Side-chain swaps in an antibody Fv modelled against cytidine deaminase

The target was the CMP/dCMP-type deaminase domain of cytidine deaminase from Actinobacillus succinogenes.

Target sequence: THADPLVQAAADAAEQAYAPYSRALSGVALQVGTQSITGRYAENAAFNPSFLPLQCALNYRRLSGLSDVPVSRIVMAESQGGLSHRSITEQLAHSYLGLEIEYFAL

Starting Fv, with heavy and light chains each numbered sequentially: VH: EVQLVESGGSVVQPGRALRLSCAASGIIINFFGMYWVRQAPGKGLEWLGYIKNFEGRTYYADSVKGRFTISRDNSKNTLYLQMNSLRIEDTAVYYCAKDVDELELFEHNDEVWGQGTTVTVSS VL: QSVLTQPRSVSGSPGQSVTISCTGTSSDVERYDFRSWYQQHPGKAPKFMIYDVSKRGSGVPDRFSGSKSGNTASLIISGLQAEDEADYYCSSVTSGDTLVFGGGTQLTVL

Predicted complex (target, then binder):
């Protein structure tokens, strides 16, 4: 557990990730104004795309009408020992939001 | 502008190996599913295989399974097709393609194909 | 024969409409997840036209449309123009983890 609620939210999202092939669990929590938004890794079969936690969270932010509300924090939590989503998530965070991620190992 | 440029096609003898490259610009290929298709002279399109975004699981057509391998080097933004045990019937133009993007986060929703690279297998 | 059957050729006059069919050879309609249509002019790479059965790619004229009924996908080209003369291919995912193309249809504009 974590004293920081956003870190806990990211960890909870990671534990709920769907990764039947890679077993790579990851989750993200965004601070969007006064609200938090989470995303979890979703690994889809064959010809259906897989989605990073940050992609899911950003899509939810957009669909919730919060695209004009700044993201102030990005927290990522991730399982260890296998395929890591850290580098590509950092790339997306930097390119799309101009932000660094706060990374936590599960 | 998204571009895919295949290279590595040549004339080779049966039984040999050849590695094709597909260099991408305008996208980060790790975000997308990618695939290879070939077209023999005067024939239709034949799907060869697919590599998943992120985790990189691969799928192959029965006609090439065990002989061809798809891989990706994310640091070079390049997709590869390793072709082993080449046969005369592998003679074709080889295309790489980026699958459609279903999320609006990226500006590049459309499927994109390269211009192709020609492999000729003859003795 | 291809898993997806297309007529070898179709023809039409400028301004007319044509339909190109793409039919799965199995009667099990759940076997086919129809995807896309491609246009190919001689000597050129295939051009992405339709995806997800009926959605047009960027810059594709609205006279191109797609539909599906049962195990048949259809490409409809209205208001035919000379530049539409080309080969057309459909595609489908089958059995969840393979993709197949139809055998192709040569469209002649007379």
């Amino acid at each position: 557990t974590h004293a920081d609620p956003l870190v806990q939210a990211a960890a909870d999202a990671a534990e709920q990730a769907y990764a039947p092939y890679s077993r790579a669990l990851s989750g993200v929590a965004l601070q969007v104004g006064t609200q938090s938004i989470t995303g979890r890794y979703a690994e889809n079969a064959a010809f259906n795309p897989s989605f990073l936690p940050l992609q899911c969270a950003l899509n939810y932010r957009r669909l919730s009408g919060l695209s004009d509300v700044p993201v102030s924090r990005i927290v990522m939590a991730e399982s260890q020992g296998g395929l890591s989503h850290r580098s590509i998530t950092e790339q997306l965070a930097h390119s799309y939001l101009g932000l660094e991620i706060e990374y936590f190992a599960l | 502008e998204v571009q895919l440029v295949e290279s590595g096609g040549s004339v080779v003898q049966p039984g040999r190996a050849l590695r094709l490259s597909c260099a991408a610009s305008g996208i980060i290929i790790n975000f997308f599913g990618m695939y290879w298709v070939r077209q023999a002279p005067g024939k239709g399109l034949e799907w060869l295989g697919y590599i998943k975004n992120f985790e990189g699981r691969t799928y192959y057509a029965d006609s090439v399974k065990g002989r061809f391998t798809i891989s990706r080097d994310n640091s070079k933004n390049t997709l590869y097709l390793q072709m082993n045990s080449l046969r005369i019937e592998d003679t074709a133009v080889y295309y790489c393609a980026k699958d459609v993007d279903e999320l609006e986060l990226f500006e590049h929703n459309d499927e994109v194909w390269g211009q192709g690279t020609t492999v000729t297998v003859s003795s | 024969q291809s898993v997806l059957t297309q007529p070898r050729s179709v023809s039409g006059s400028p301004g007319q409409s044509v339909t190109i069919s793409c039919t799965g050879t199995s009667s099990d309609v759940e076997r086919y997840d129809f995807r896309s249509w491609y246009q190919q002019h001689p000597g050129k790479a295939p051009k992405f036209m339709i995806y997800d059965v009926s959605k047009r790619g960027s810059g594709v004229p609205d006279r191109f449309s797609g539909s599906k009924s049962g195990n048949t996908a259809s490409l409809i080209i209205s208001g035919l123009q000379a530049e539409d003369e080309a080969d057309y291919y459909c595609s489908s995912v089958t059995s969840g983890d393979t993709l197949v193309f139809g055998g192709g249809t040569q469209l002649t504009v007379l």

All structures and effects on binding are a model's predictions, plausible but never measured.

The first trial made the swaps heavy F54→A + light D97→G. Heavy F54 had rested against target S50, F51 and L52, while light D97 grazed target A46 and F47. The pair was computed to be strongly unfavorable. No reliable binding geometry emerged, perhaps because alanine could not fill the space left by the ring.

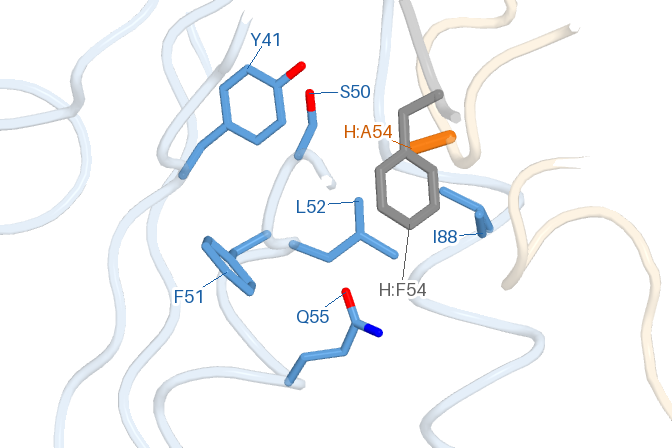
Heavy F54→A near target S50, F51 and L52, with the old side chain in gray, the new in orange and target residues in blue. Only one of the repeated predictions is pictured each time, with dashes for its possible hydrogen bonds; the text counts only contacts that most of the models share.

The second trial, heavy Y50→T + heavy R57→K, replaced the CDR-H2 residues lying against target F47 and Y21, respectively. The computed effect was unfavorable. The Fv could not be placed with certainty, though a short threonine would plausibly cover less of target F47 than tyrosine had.

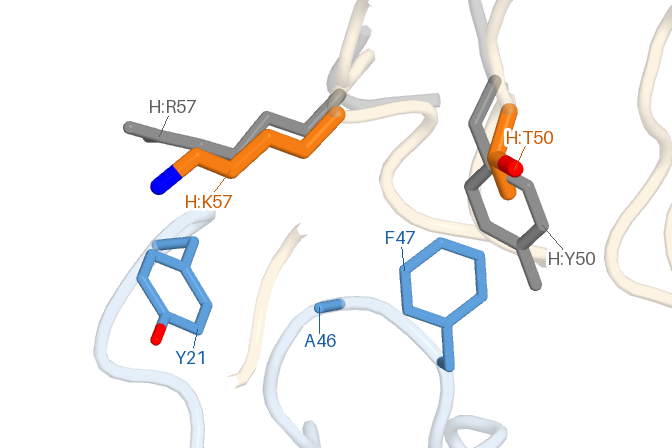
Heavy Y50→T + heavy R57→K beside target Y21, A46 and F47.

In CDR-H3, the third trial combined heavy D99→E + heavy L103→E. The aspartate had brushed target F47, and the leucine had leaned on target F51 and Q55. This combination was computed to be favorable and became the running best. Heavy E99 lightly touched target F47, N48 and P49, and heavy E103 only skimmed target F51. Elsewhere, heavy Y50 and light R35 gained hydrogen bonds to the target F47 backbone, and heavy K52 bonded to target S50, while backbone bonds to target A46 were lost. This rearrangement may have mattered more than either glutamate's own contacts.

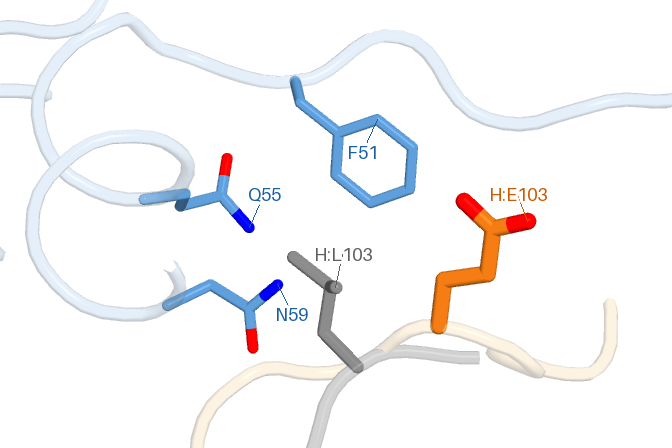
Heavy L103→E with target F51, Q55 and N59.

The fourth trial was heavy N53→S + heavy R57→S. The asparagine had sat against target S50 and hydrogen-bonded to its backbone; the arginine had met target Y21 and bonded to the target N44 backbone. The prediction was strongly unfavorable, with no dependable complex. The serines may have been too short to maintain this grip on the target loops.

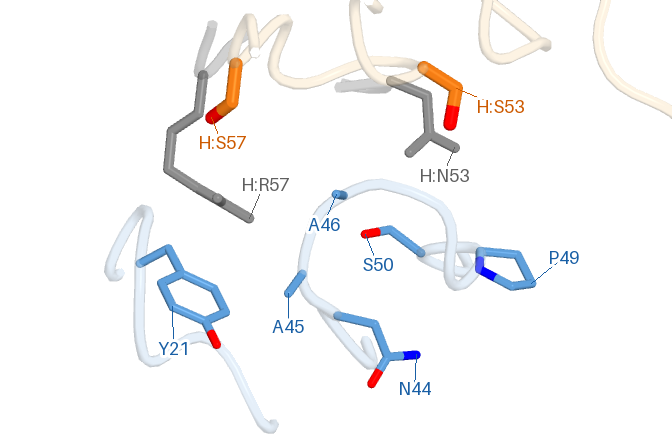
Heavy N53→S + heavy R57→S near target Y21, N44 and S50.

Heavy Y50→L + light T98→M made up the fifth trial. The tyrosine had covered target A46 and F47 and bonded to the latter's backbone, whereas the threonine only brushed target F47. These swaps were computed to be highly unfavorable. Methionine remained peripheral, and leucine touched both of the tyrosine's partners but could not hydrogen-bond. Heavy K52 also lost its bond to target S50. New contacts at target A46 apparently failed to compensate.

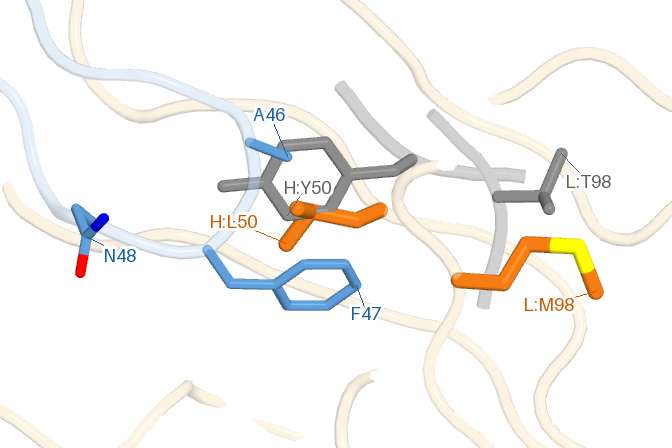
Heavy Y50→L + light T98→M around target A46, F47 and N48.

The sixth trial introduced heavy F54→W + heavy Y59→H. Heavy F54 now lay among target S50, F51, L52 and I88, and heavy Y59 against target A46. The model judged the pair very unfavorable and gave no trustworthy placement. Tryptophan may have crowded the site, or histidine may have covered target A46 poorly.

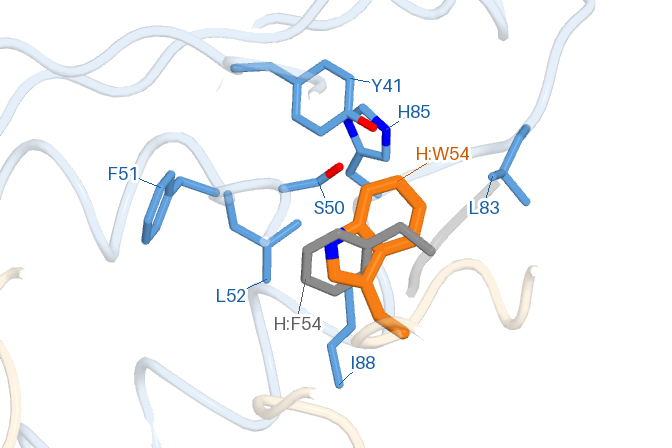
Heavy F54→W among target S50, F51, L52 and I88.

The seventh trial, heavy F54→Y + heavy L105→F, altered the same phenylalanine and a CDR-H3 leucine that touched helical target residues Q55 and L58. Computed to be favorable, it supplied the new running best. Tyrosine kept the old ring contacts and added a hydrogen bond to target Q55, while heavy F105 extended its reach to target L92 and Y96. A polar anchor and broader hydrophobic contact could each have helped, even though heavy Y50 lost its backbone bond to target F47.

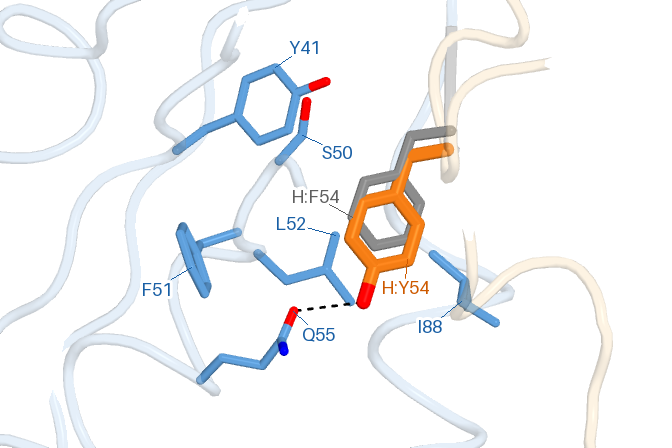
Heavy F54→Y with target S50, F51, L52, Q55 and I88.

In the eighth trial, heavy Y50→W + heavy R57→Y replaced side chains resting on target A46 and F47 and on target Y21, respectively. A large unfavorable effect was computed. The binding geometry became uncertain, so crowding by the bulkier rings was only a possible explanation.

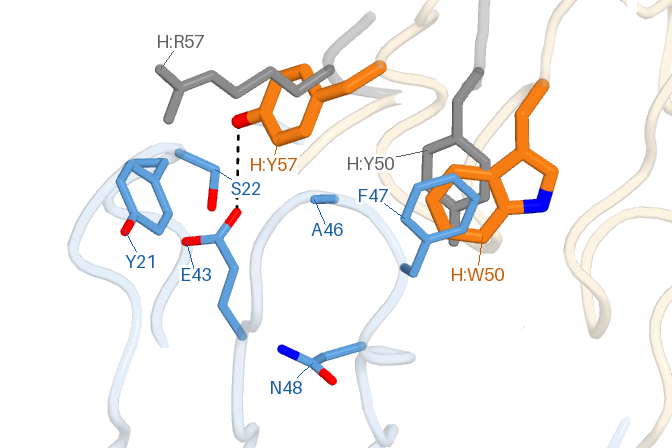
Heavy Y50→W + heavy R57→Y near target Y21, A46 and F47.

The ninth trial paired heavy R57→L + heavy E99→D, at residues then touching target Y21 and F47, respectively. The result was computed to be favorable, and both swaps entered the running best. Leucine stayed against target Y21, and the restored aspartate just reached target F47. Heavy Y50 lost contact with target A46, and heavy K52 with target A45. Leucine suits an aromatic face, but the contacts did not explain the gain.

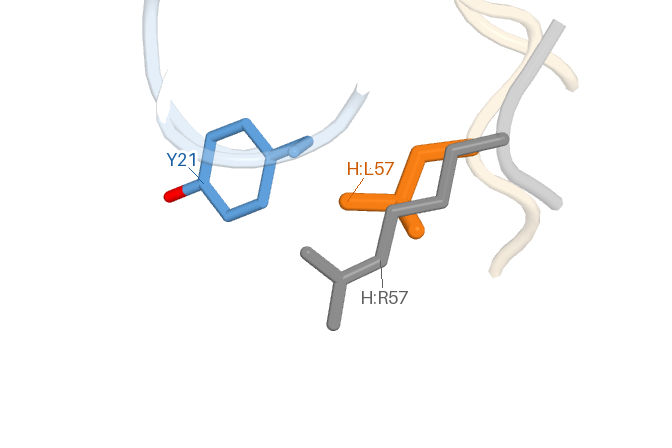
Heavy R57→L beside target Y21.

For the tenth trial, the swaps were heavy N53→E + heavy Y54→F. The asparagine had nestled against target P49 and S50, bonding to the latter's backbone, and the tyrosine had spanned target S50 to L52 and bonded to target Q55. The computed outcome was strongly unfavorable. Glutamate kept the backbone bond without the close fit, phenylalanine lost the bond to target Q55, and heavy E55 left target E43 and S50. Either swap could have unsettled CDR-H2.

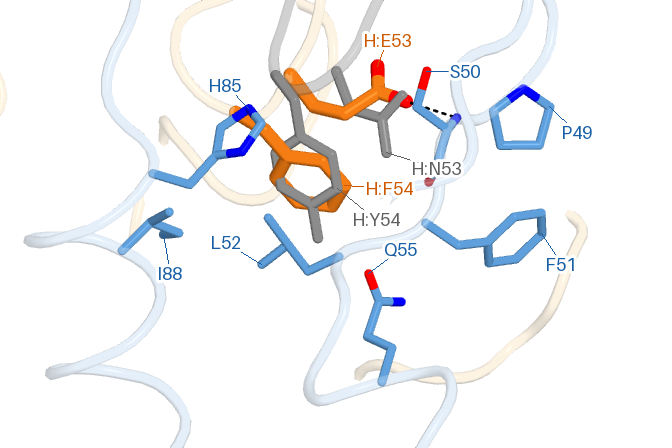
Heavy N53→E + heavy Y54→F near target P49, S50, F51 and Q55.

The eleventh trial, heavy Y54→F + heavy L57→R, changed the tyrosine bonded to target Q55 and the leucine beside target Y21. This too was computed to be highly unfavorable. Both replacements kept the nonpolar contacts, but the bond to target Q55 vanished, as did that between heavy K52 and target S50. The tyrosine hydroxyl, missing in both this trial and the previous one, was the likeliest common factor.

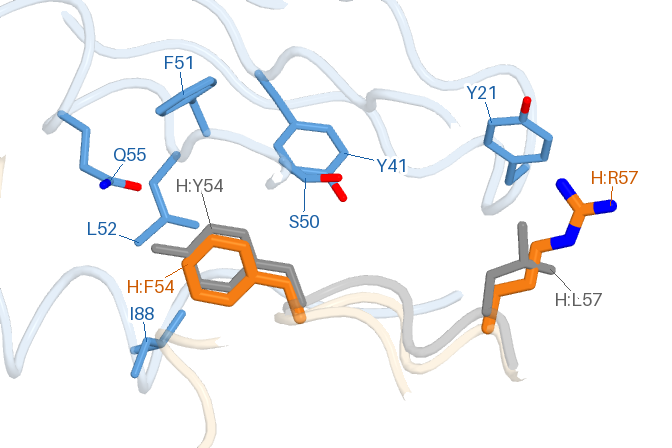
Heavy Y54→F + heavy L57→R with target Y21, F51 and Q55.

Heavy Y54→H + heavy F105→Q followed in the twelfth trial. Heavy Y54 had covered target S50 to L52 and bonded to target Q55; heavy F105 had lain along target Q55, L58, N59 and Y96, its backbone bonded to the last. The prediction was very unfavorable, and the Fv found no convincing position. The smaller, more polar replacements probably gave up too much hydrophobic surface.

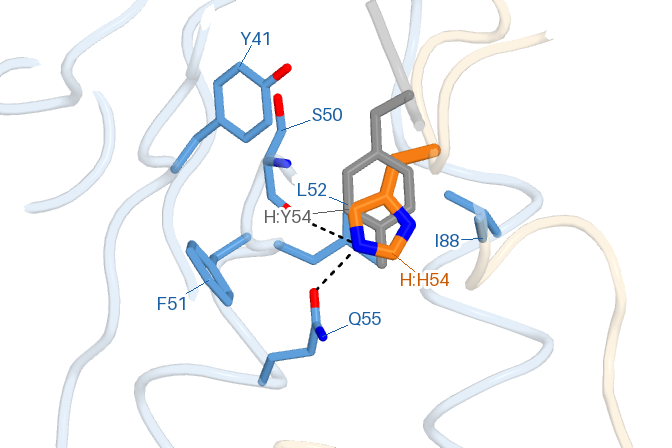
Heavy Y54→H near target S50, F51, L52 and Q55.

The thirteenth trial was heavy K52→Q + light T98→K. Heavy K52 had touched target A46 and hydrogen-bonded to target S50 and the backbones of target N44 and N48, while light T98 grazed target F47. The pair was computed to be unfavorable. Glutamine bonded to the target backbone at N44, A46 and N48, but both it and heavy E55 lost their bonds to target S50. Light K98 remained marginal. A charged amine may suit this cluster of oxygen atoms better than a neutral amide.

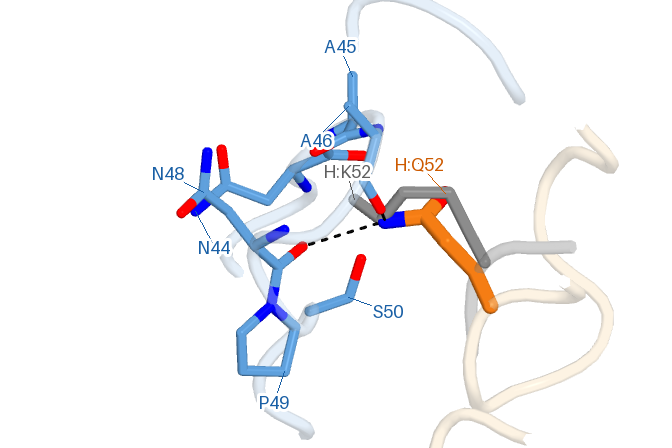
Heavy K52→Q among target N44, A46, N48 and S50.

The fourteenth trial combined heavy N53→Y + light R35→F, replacing the asparagine against target P49 and S50 and a CDR-L1 arginine at the edge of target F47. Its computed effect was strongly unfavorable. Tyrosine kept the backbone bond to target S50 but left target P49, and phenylalanine made no lasting contact. Heavy W47 also parted from target F47, and heavy K52 from target S50, suggesting a disturbed fit along the loop.

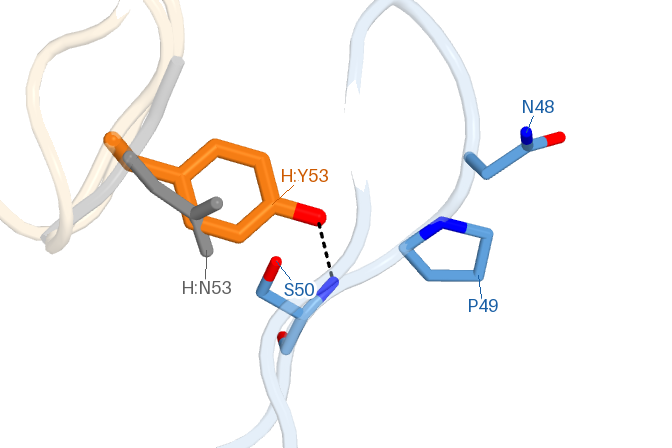
Heavy N53→Y beside target N48, P49 and S50.

In the fifteenth trial, heavy N30→Q + heavy L57→R changed residues touching target I88 and Y21, respectively. The pair was computed to be roughly neutral, and the running best stood. Glutamine only skimmed target I88, while arginine kept contact with target Y21 and added a hydrogen bond. Unless the swaps offset each other, arginine was tolerated here, which pointed further to heavy Y54→F as the liability in the eleventh trial.

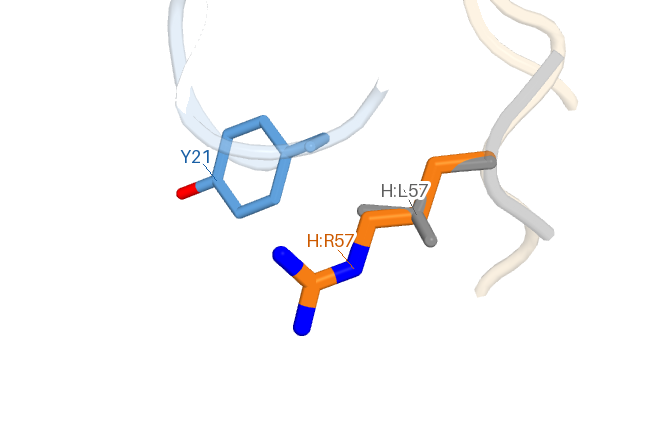
Heavy L57→R beside target Y21.

The best design overall came from the ninth trial and carried heavy F54→Y + heavy R57→L + heavy L103→E + heavy L105→F. It was computed to be far more favorable than the start, with a confidently modelled interface.

Final sequence: VH: EVQLVESGGSVVQPGRALRLSCAASGIIINFFGMYWVRQAPGKGLEWLGYIKNYEGLTYYADSVKGRFTISRDNSKNTLYLQMNSLRIEDTAVYYCAKDVDEEEFFEHNDEVWGQGTTVTVSS VL: QSVLTQPRSVSGSPGQSVTISCTGTSSDVERYDFRSWYQQHPGKAPKFMIYDVSKRGSGVPDRFSGSKSGNTASLIISGLQAEDEADYYCSSVTSGDTLVFGGGTQLTVL

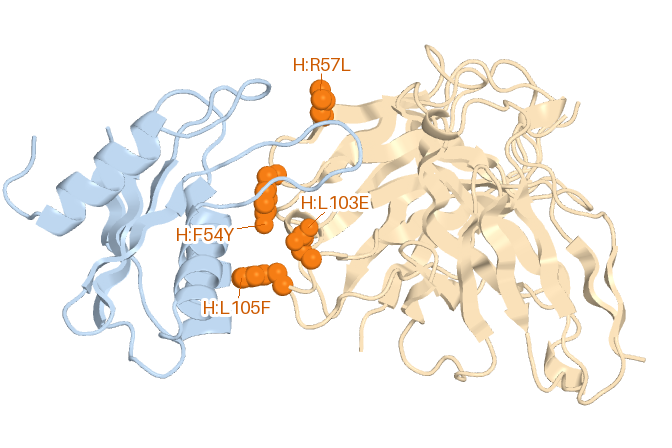
The whole final complex, with the target in pale blue, the binder in pale orange and side chains differing from the start as orange spheres.

Because swaps came in pairs, individual preferences remained inferences. The predictions favored a binder whose CDR-H2 gripped the target loop from N44 to L52, with lysine at heavy 52 bonding to target S50 and the backbone, compact asparagine at heavy 53, and tyrosine at heavy 54 reaching target Q55. Target F47 was held by aromatic heavy W47 and Y50 and aliphatic light V93 and L99, and target A46 by heavy Y59. The target helices took aromatic rings from heavy F31, F105 and F106. Heavy 57 appeared to accept leucine or arginine, and heavy 103 accommodated glutamate. The predictions argued against replacing heavy Y50, K52 or N53, against removing the hydroxyl or resizing the ring at heavy 54, and against a polar side chain at heavy 105.